User: What is the target?

Reply: It is pyridoxamine 5'-phosphate oxidase from Streptomyces, possibly just one domain of it.

User: Which site does the binder use? The binder is a 63-residue minibinder, and these are the sequences.

Target: MSHAGHQSSQSSVPAAAPTSSASAPAHGLAATGPRRTVELTGAQALSLLGGVSLGRIVFTQRALPAVRPVNHLLDLGQIVIRTHQDSDLFAQARHHGDRGVVVAYQADDIDPLTHLGWSVVATGYCRPVTDPDALMRYQQLIRPWSDRVTDGAVRIRPHLVTGIRLTV

Starting binder: MDPNLVLIRIPTDKKKAKELLEKAVKQFKEYGVDNYVQFYDPLGGTYVILYERVDPDTVIDLS

Computed backbone of the complex, before any changes:
């Protein structure tokens, strides 16, 4: 009798239904065992990444990993983010020749209460967006992460996309 | 598939992983590898390095 007839139509409204707090443990079924990890295919993982707009780019800055939260979109199989043209990331993307700089990009959608959901990492070359019309379009489509100026953009061509799903 | 990219997975023993990561970066400097990324991959519990090879005959040795 877990529903505890809390606001059952007793009509008296003793709002302080301690029963509501008592019913919260019923959702602890996720704690009956460890979450299951299921490997995603690259196609599944990339599709999930394209369905969200917040992620983290990982790149090397003076031989150390740097991580930056950003907003993205997926366009023709490539991950697009806005950058400042004076940023180290943009400079690296310009200076590593036609192939670009090697980066990783992570996105997820994990429920903060159950910790179920998925996590995806894409790795590959990162190149500047040089077409002015494409740049203008991306600046309209991608919400800036912060109030800092982001007057450039880069594209990440996925080389490898991996991911996991966390289920019950 | 890009033939110029090489992926290395490093075991999760924290002390060994740090040693191997430092060894990899030292060899990157030695061989002129300057285009790489490293991160922790919770799938399989490994550190990952993805790097662009400079010379097809160069082998990064982490043994």
């Amino acid at each position: 009798m877990s529903h505890a007839g809390h606001q059952s139509s007793q009509s008296s409204v003793p709002a302080a239904a301690p029963t509501s707090s008592a019913s919260a443990p019923a959702h602890g079924l996720a704690a009956t065992g460890p979450r299951r990890t299921v490997e995603l295919t690259g196609a599944q993982a990339l599709s999930l990444l394209g369905g969200v707009s917040l992620g983290r780019i990982v790149f090397t800055q003076r031989a150390l990993p740097a991580v930056r939260p950003v907003n993205h979109l997926l366009d023709l199989g490539q991950i697009v983010i806005r950058t400042h043209q004076d940023s180290d990331l943009f400079a690296q993307a310009r200076h590593h020749g036609d192939r670009g700089v090697v980066v990783a990009y992570q996105a997820d959608d994990i429920d903060p209460l159950t910790h179920l959901g998925w996590s995806v990492v894409a790795t590959g070359y990162c190149r500047p967006v040089t077409d002015p019309d494409a740049l203008m379009r991306y600046q309209q489509l991608i919400r800036p992460w912060s109030d800092r100026v982001t007057d450039g953009a880069v594209r990440i061509r996925p080389h490898l996309v991996t991911g996991i799903r966390l289920t019950v | 598939m890009d033939p110029n990219l090489v992926l290395i997975r490093i075991p999760t023993d924290k002390k060994k992983a740090k040693e191997l990561l430092e060894k990899a970066v030292k060899q990157f400097k030695e061989y002129g590898v300057d285009n790489y990324v490293q991160f922790y991959d919770p799938l399989g519990g490994t550190y990952v390095i993805l790097y662009e090879r400079v010379d097809p005959d160069t082998v990064i040795d982490l043994s």

Reply: The site is mostly strands, including the target's Val102, Thr123, Tyr125 and His159, bordered by loop residues such as Pro65 and Arg99. Every structure and binding effect here is computed, not measured.

User: What happens when the binder's valine 37 goes to alanine?

Reply: Val37, in the second strand, rests against the target's Val58, Val102 and Val103. The swap is predicted to be damaging. Alanine no longer reaches Val58, probably leaving a hydrophobic patch underfilled.

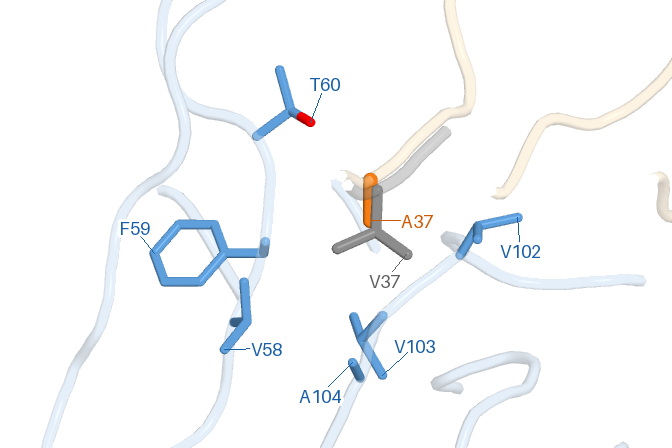
Valine 37 to alanine near the target's Val58, Val102 and Val103, with the old side chain gray, the new one orange and target residues blue. The close-ups each come from a single predicted structure, whose polar contacts are dashed; the discussion ignores those that don't recur across predictions.

User: How about leucine 5 to phenylalanine with asparagine 35 to serine?

Reply: Leu5, in the first strand, touches the target's Tyr125 and His159. Asn35, in the second, meets the target's His96, Val101 and Val102 and hydrogen-bonds to the backbone of Gly100 and Val102. By the model, this candidate is far less likely to bind. No reliable pose emerges, and either swap could be responsible.

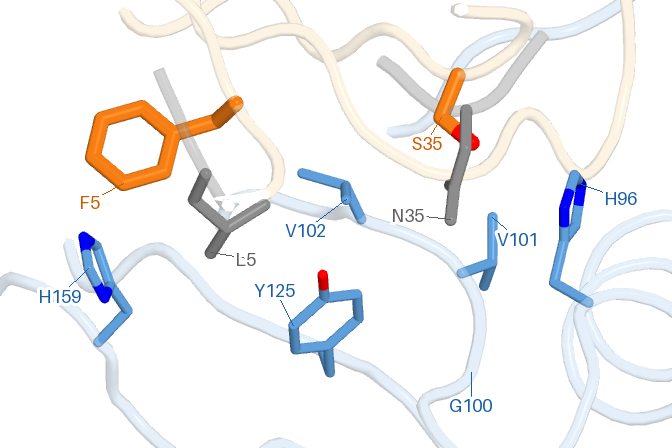
Leucine 5 to phenylalanine and asparagine 35 to serine, overlaid on the earlier pose near the target's Val102, Tyr125 and His159.

User: And leucine 7 to glycine with aspartate 34 to tyrosine?

Reply: Leu7, in the first strand, grazes the target's Leu160, and the loop residue Asp34 grazes its His96. The pair is predicted to be very damaging, leaving the placement uncertain. Such light contacts explain little, though glycine might destabilize the strand.

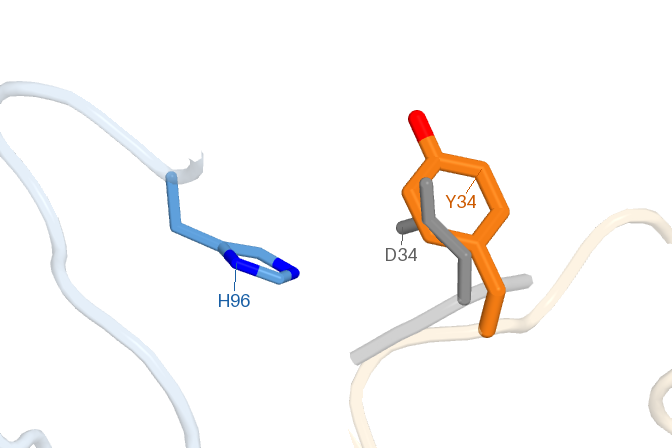
Aspartate 34 to tyrosine beside the target's His96.

User: What about glutamine 38 to phenylalanine with leucine 43 to lysine?

Reply: Gln38, in the second strand, lies against the target's Pro65, and Leu43, in a loop, against its Glu39 and Ile164. This candidate is more likely to bind, by the model, and becomes the best design so far. Phe38 only brushes the target's Val58, while Lys43 meets its Glu39 and Thr162. The binder's Asp41 gains a hydrogen bond to Thr162, and its Pro42 reaches the target's Val121. Lysine may suit the acidic neighbor, but neither swap can take sole credit.

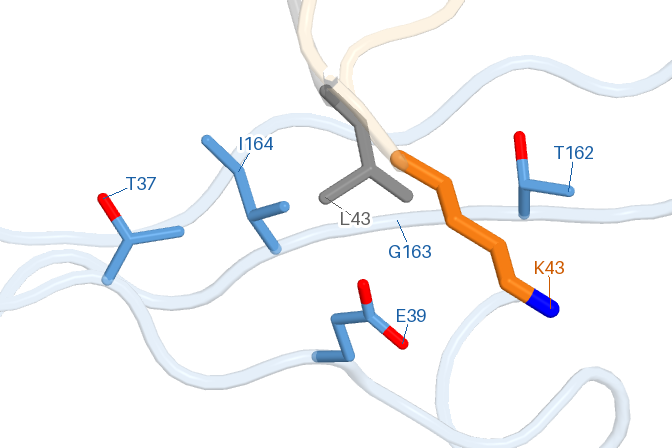
Leucine 43 to lysine near the target's Glu39, Thr162 and Ile164.

User: From there, lysine 43 to isoleucine with isoleucine 49 to leucine?

Reply: Lys43 touches the target's Glu39 and Thr162, while Ile49, in the third strand, makes no lasting target contact. The model rates binding much less likely. Ile43 shifts to the target's Val121, Gly163 and Ile164, and Leu49 stays off the interface. The binder's Asp41 and Pro42 lose contacts, suggesting a disturbed loop, though either swap may contribute.

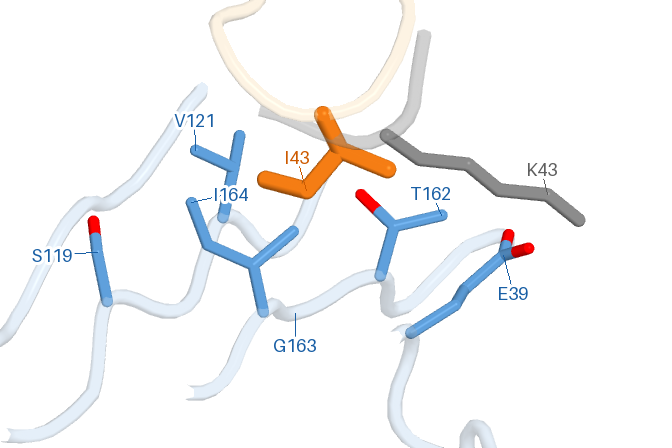
Lysine 43 to isoleucine near the target's Glu39, Val121 and Ile164.

User: What does glutamate 52 to methionine do?

Reply: Glu52, in the third strand, forms a salt bridge with the target's Arg99 and both touches and hydrogen-bonds to its Tyr125. Replacing it is predicted to be severely damaging, and no dependable pose remains. The likely cause is losing the carboxylate that serves both partners.

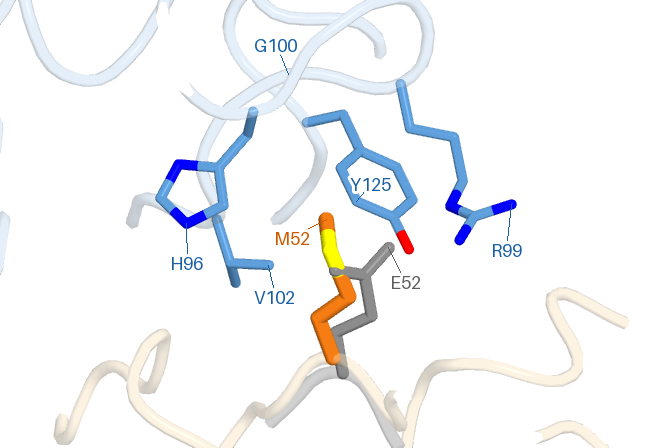
Glutamate 52 to methionine, overlaid on the earlier pose near the target's Arg99 and Tyr125.

User: And leucine 5 to phenylalanine alone?

Reply: Leu5 sits against the target's Tyr125 and His159. Binding becomes far less likely, by the model. The ring keeps both and adds the target's Val102, but the binder's Glu52 loses its packing against Tyr125, so crowding is plausible. This swap could account for the earlier result with Ser35.

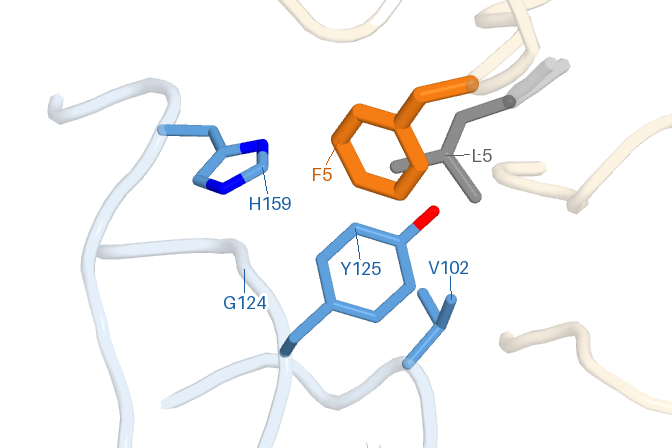
Leucine 5 to phenylalanine near the target's Val102, Tyr125 and His159.

User: How does phenylalanine 39 to tyrosine fare?

Reply: Phe39, in the second strand, covers the target's Ala104, Val121 and Thr123. The swap is predicted to be advantageous and joins the best design so far. Tyrosine has the same partners, so contacts don't explain the gain, though a hydroxyl may suit this partly polar surface.

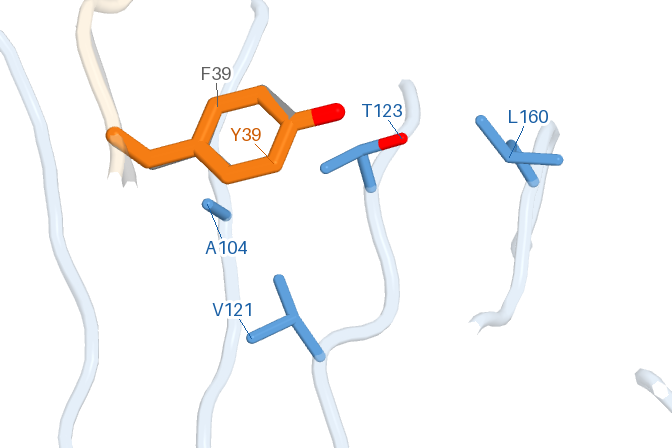
Phenylalanine 39 to tyrosine near the target's Ala104, Val121 and Thr123.

User: What about glutamate 52 to aspartate?

Reply: Glu52 links the target's Arg99 and Tyr125. By the model, this candidate is less likely to bind. Aspartate keeps the salt bridge and hydrogen bond, but the binder's Met1 and Asp2 lose their contacts with the target's His159. The shorter reach may shift the binder.

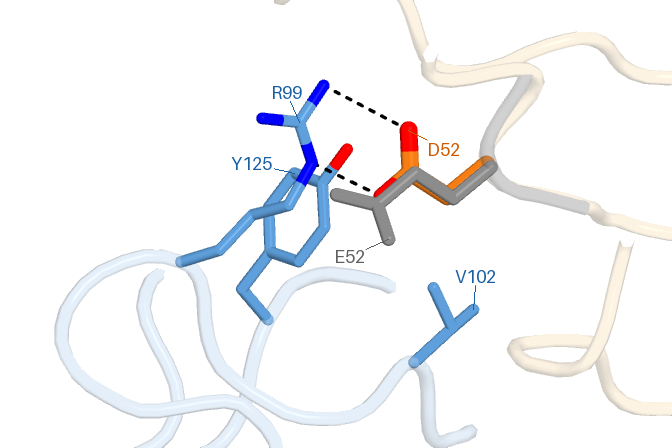
Glutamate 52 to aspartate near the target's Arg99 and Tyr125.

User: And leucine 50 to arginine?

Reply: Leu50, in the third strand, nestles against the target's Val102 and Thr123. The prediction is heavily damaging, with no trustworthy pose. A long, charged side chain probably fits poorly on this largely nonpolar spot.

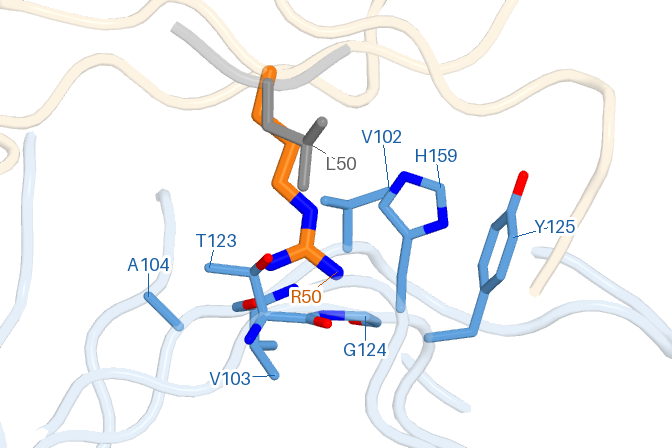
Leucine 50 to arginine, overlaid on the earlier pose near the target's Val102 and Thr123.

User: What comes of asparagine 35 to lysine?

Reply: Asn35 hydrogen-bonds to the target's backbone at Gly100 and Val102. The model finds the candidate much less likely to bind and cannot place it reliably. Asparagine's compact amide both donates and accepts hydrogen bonds, which lysine presumably cannot mimic.

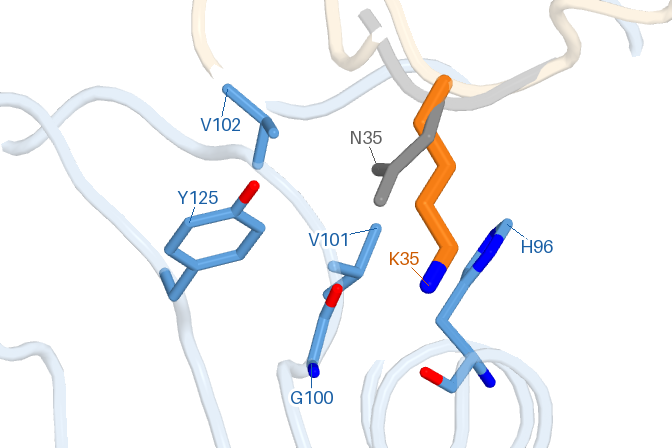
Asparagine 35 to lysine, overlaid on the earlier pose near the target's His96, Gly100 and Val102.

User: How about leucine 5 to arginine?

Reply: Leu5 contacts the target's Tyr125 and His159. Arginine is predicted to be very damaging, and the pose becomes uncertain. Together with phenylalanine, this suggests little room for anything larger than leucine.

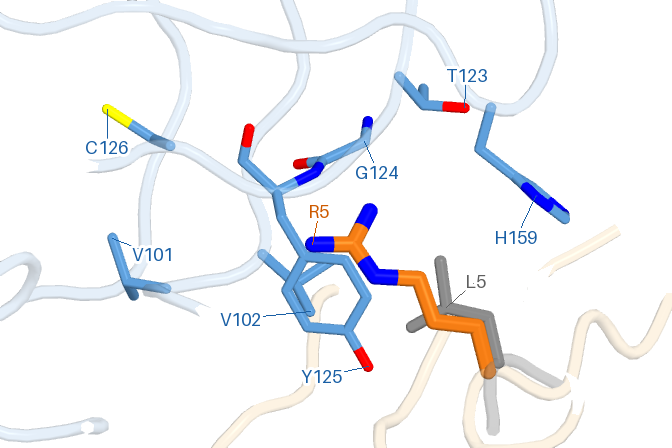
Leucine 5 to arginine, overlaid on the earlier pose near the target's Tyr125 and His159.

User: And leucine 50 to glutamine?

Reply: Leu50 covers the target's Val102 and Thr123. Modelled binding is far less likely, without a convincing pose. Glutamine is neutral and near leucine's size, so polarity itself seems unwelcome.

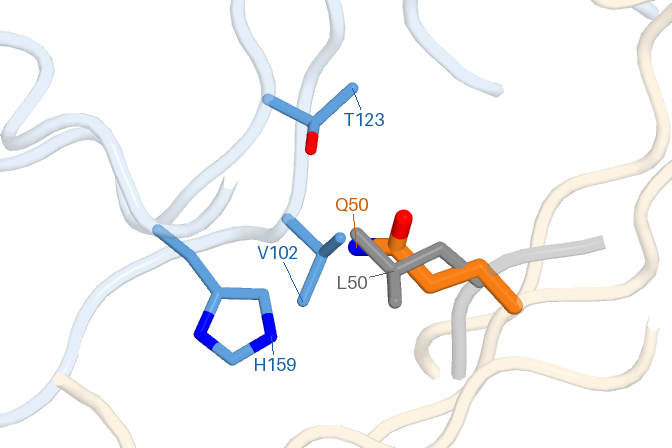
Leucine 50 to glutamine, overlaid on the earlier pose near the target's Val102 and Thr123.

User: What of lysine 43 to arginine with leucine 50 to glutamate?

Reply: Lys43 meets the target's Glu39 and Thr162, and Leu50 its Val102 and Thr123. Together the swaps are predicted to be severely damaging, with no settled placement. Glu50 is the likelier cause, given the other polar replacements there, but Arg43 is not tested alone.

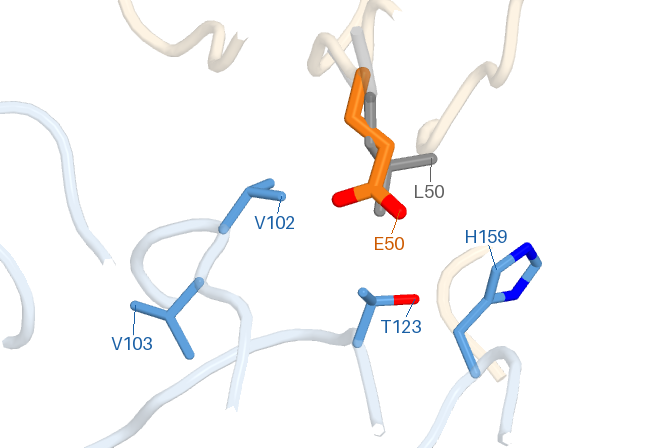
Leucine 50 to glutamate, overlaid on the earlier pose near the target's Val102 and Thr123.

User: And tyrosine 39 to phenylalanine with glutamate 52 to serine?

Reply: Tyr39 lies on the target's Ala104, Val121 and Thr123, while Glu52 engages its Arg99 and Tyr125. This candidate is much less likely to bind, by the model. Phe39 keeps the same neighbors, and Ser52 hydrogen-bonds to both partners but loses the salt bridge. That lost charge probably adds to the cost of undoing the tyrosine.

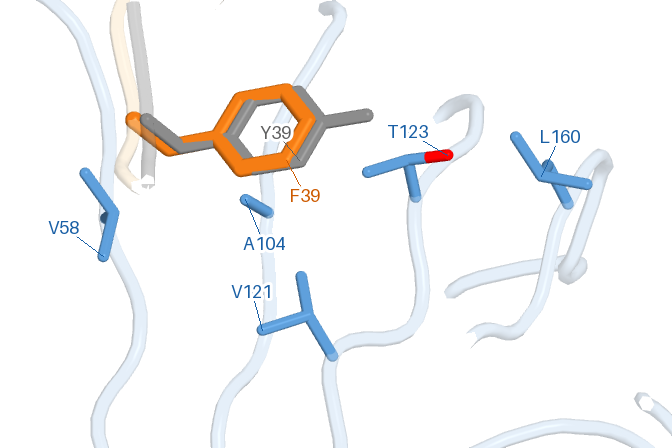
Tyrosine 39 to phenylalanine near the target's Ala104, Val121 and Thr123.

User: What happens with leucine 21 to tyrosine?

Reply: Leu21, in the helix, has no consistent contact with the target. The swap is predicted to be strongly advantageous, giving a new best design so far. Tyr21 hydrogen-bonds to the backbone of the target's Ala63 and rests on its Pro65, which the binder's Phe38 now also touches. Aromatic rings pack well against proline, so this loop likely becomes an extra anchor.

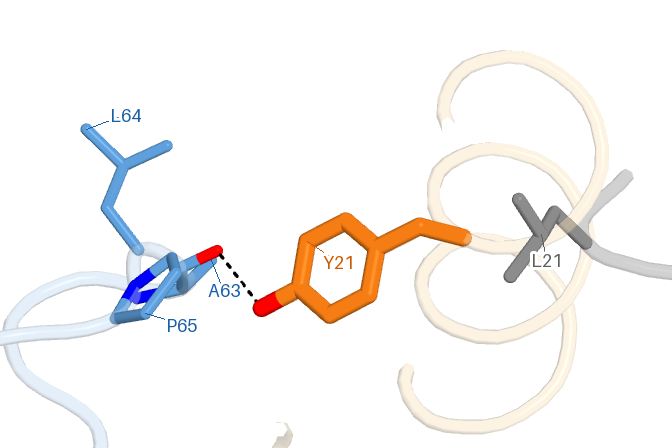
Leucine 21 to tyrosine near the target's Ala63, Leu64 and Pro65.

User: And leucine 50 to phenylalanine?

Reply: Leu50 sits on the target's Val102 and Thr123. By the model, binding is less likely. The ring keeps Thr123 but trades Val102 for the target's His159 and Leu160. The setback is milder than with polar residues, suggesting that hydrophobicity helps but shape also matters.

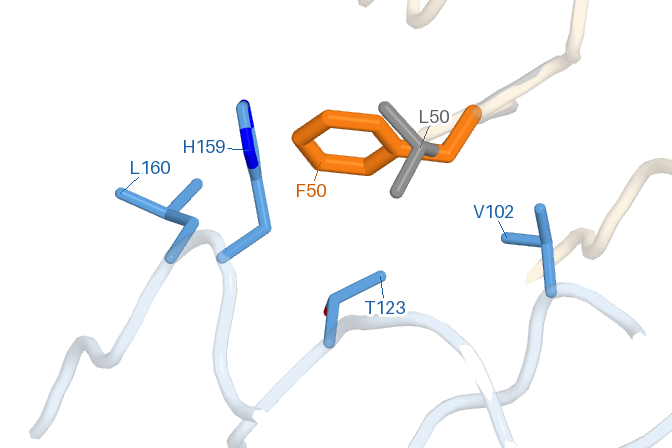
Leucine 50 to phenylalanine near the target's Val102, Thr123, His159 and Leu160.

User: How about phenylalanine 38 to glutamine with lysine 43 to leucine?

Reply: Phe38 touches the target's Pro65, and Lys43 its Glu39 and Thr162. Restoring the starting residues is predicted to be damaging. Gln38 leaves Pro65 for the target's Met1, while Leu43 keeps both partners and adds its Ile164. Losing the ring, the charge or both may be responsible.

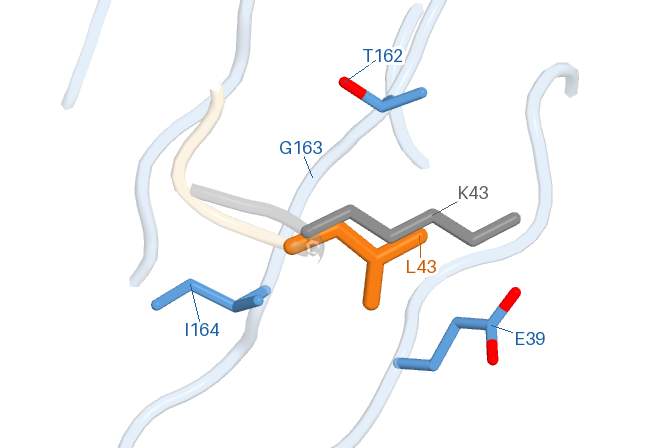
Lysine 43 to leucine near the target's Glu39, Thr162 and Ile164.

User: Which design is best overall?

Reply: The one carrying leucine 21 to tyrosine, glutamine 38 to phenylalanine, phenylalanine 39 to tyrosine and leucine 43 to lysine. By the model, it is far more likely to bind than the start, and its interface is predicted with confidence.

Final binder: MDPNLVLIRIPTDKKKAKELYEKAVKQFKEYGVDNYVFYYDPKGGTYVILYERVDPDTVIDLS

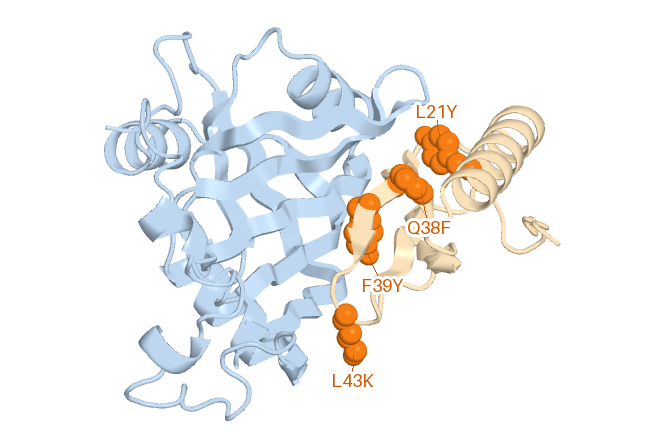
The final complex, with the target pale blue, the binder pale orange and the changed side chains as orange spheres.

User: So what does this target want from a binder?

Reply: The predictions favor a snug hydrophobic center, with the binder's Val37 and Leu50 against the target's Val102, and its Leu5 against the target's Tyr125 and His159. Around that, they favor Asn35 bonding to the target's backbone, Glu52 pairing with the target's Arg99 and Tyr125, and Tyr39 over the target's Ala104, Val121 and Thr123. At the edges, Tyr21 grips the target's Ala63 and Pro65, while Phe38 and Lys43 are supported only as a pair.

They argue against larger residues at binder position 5, lysine at 35, shrinking 37, polar or bulky residues at 50, and shortening or, above all, neutralizing 52.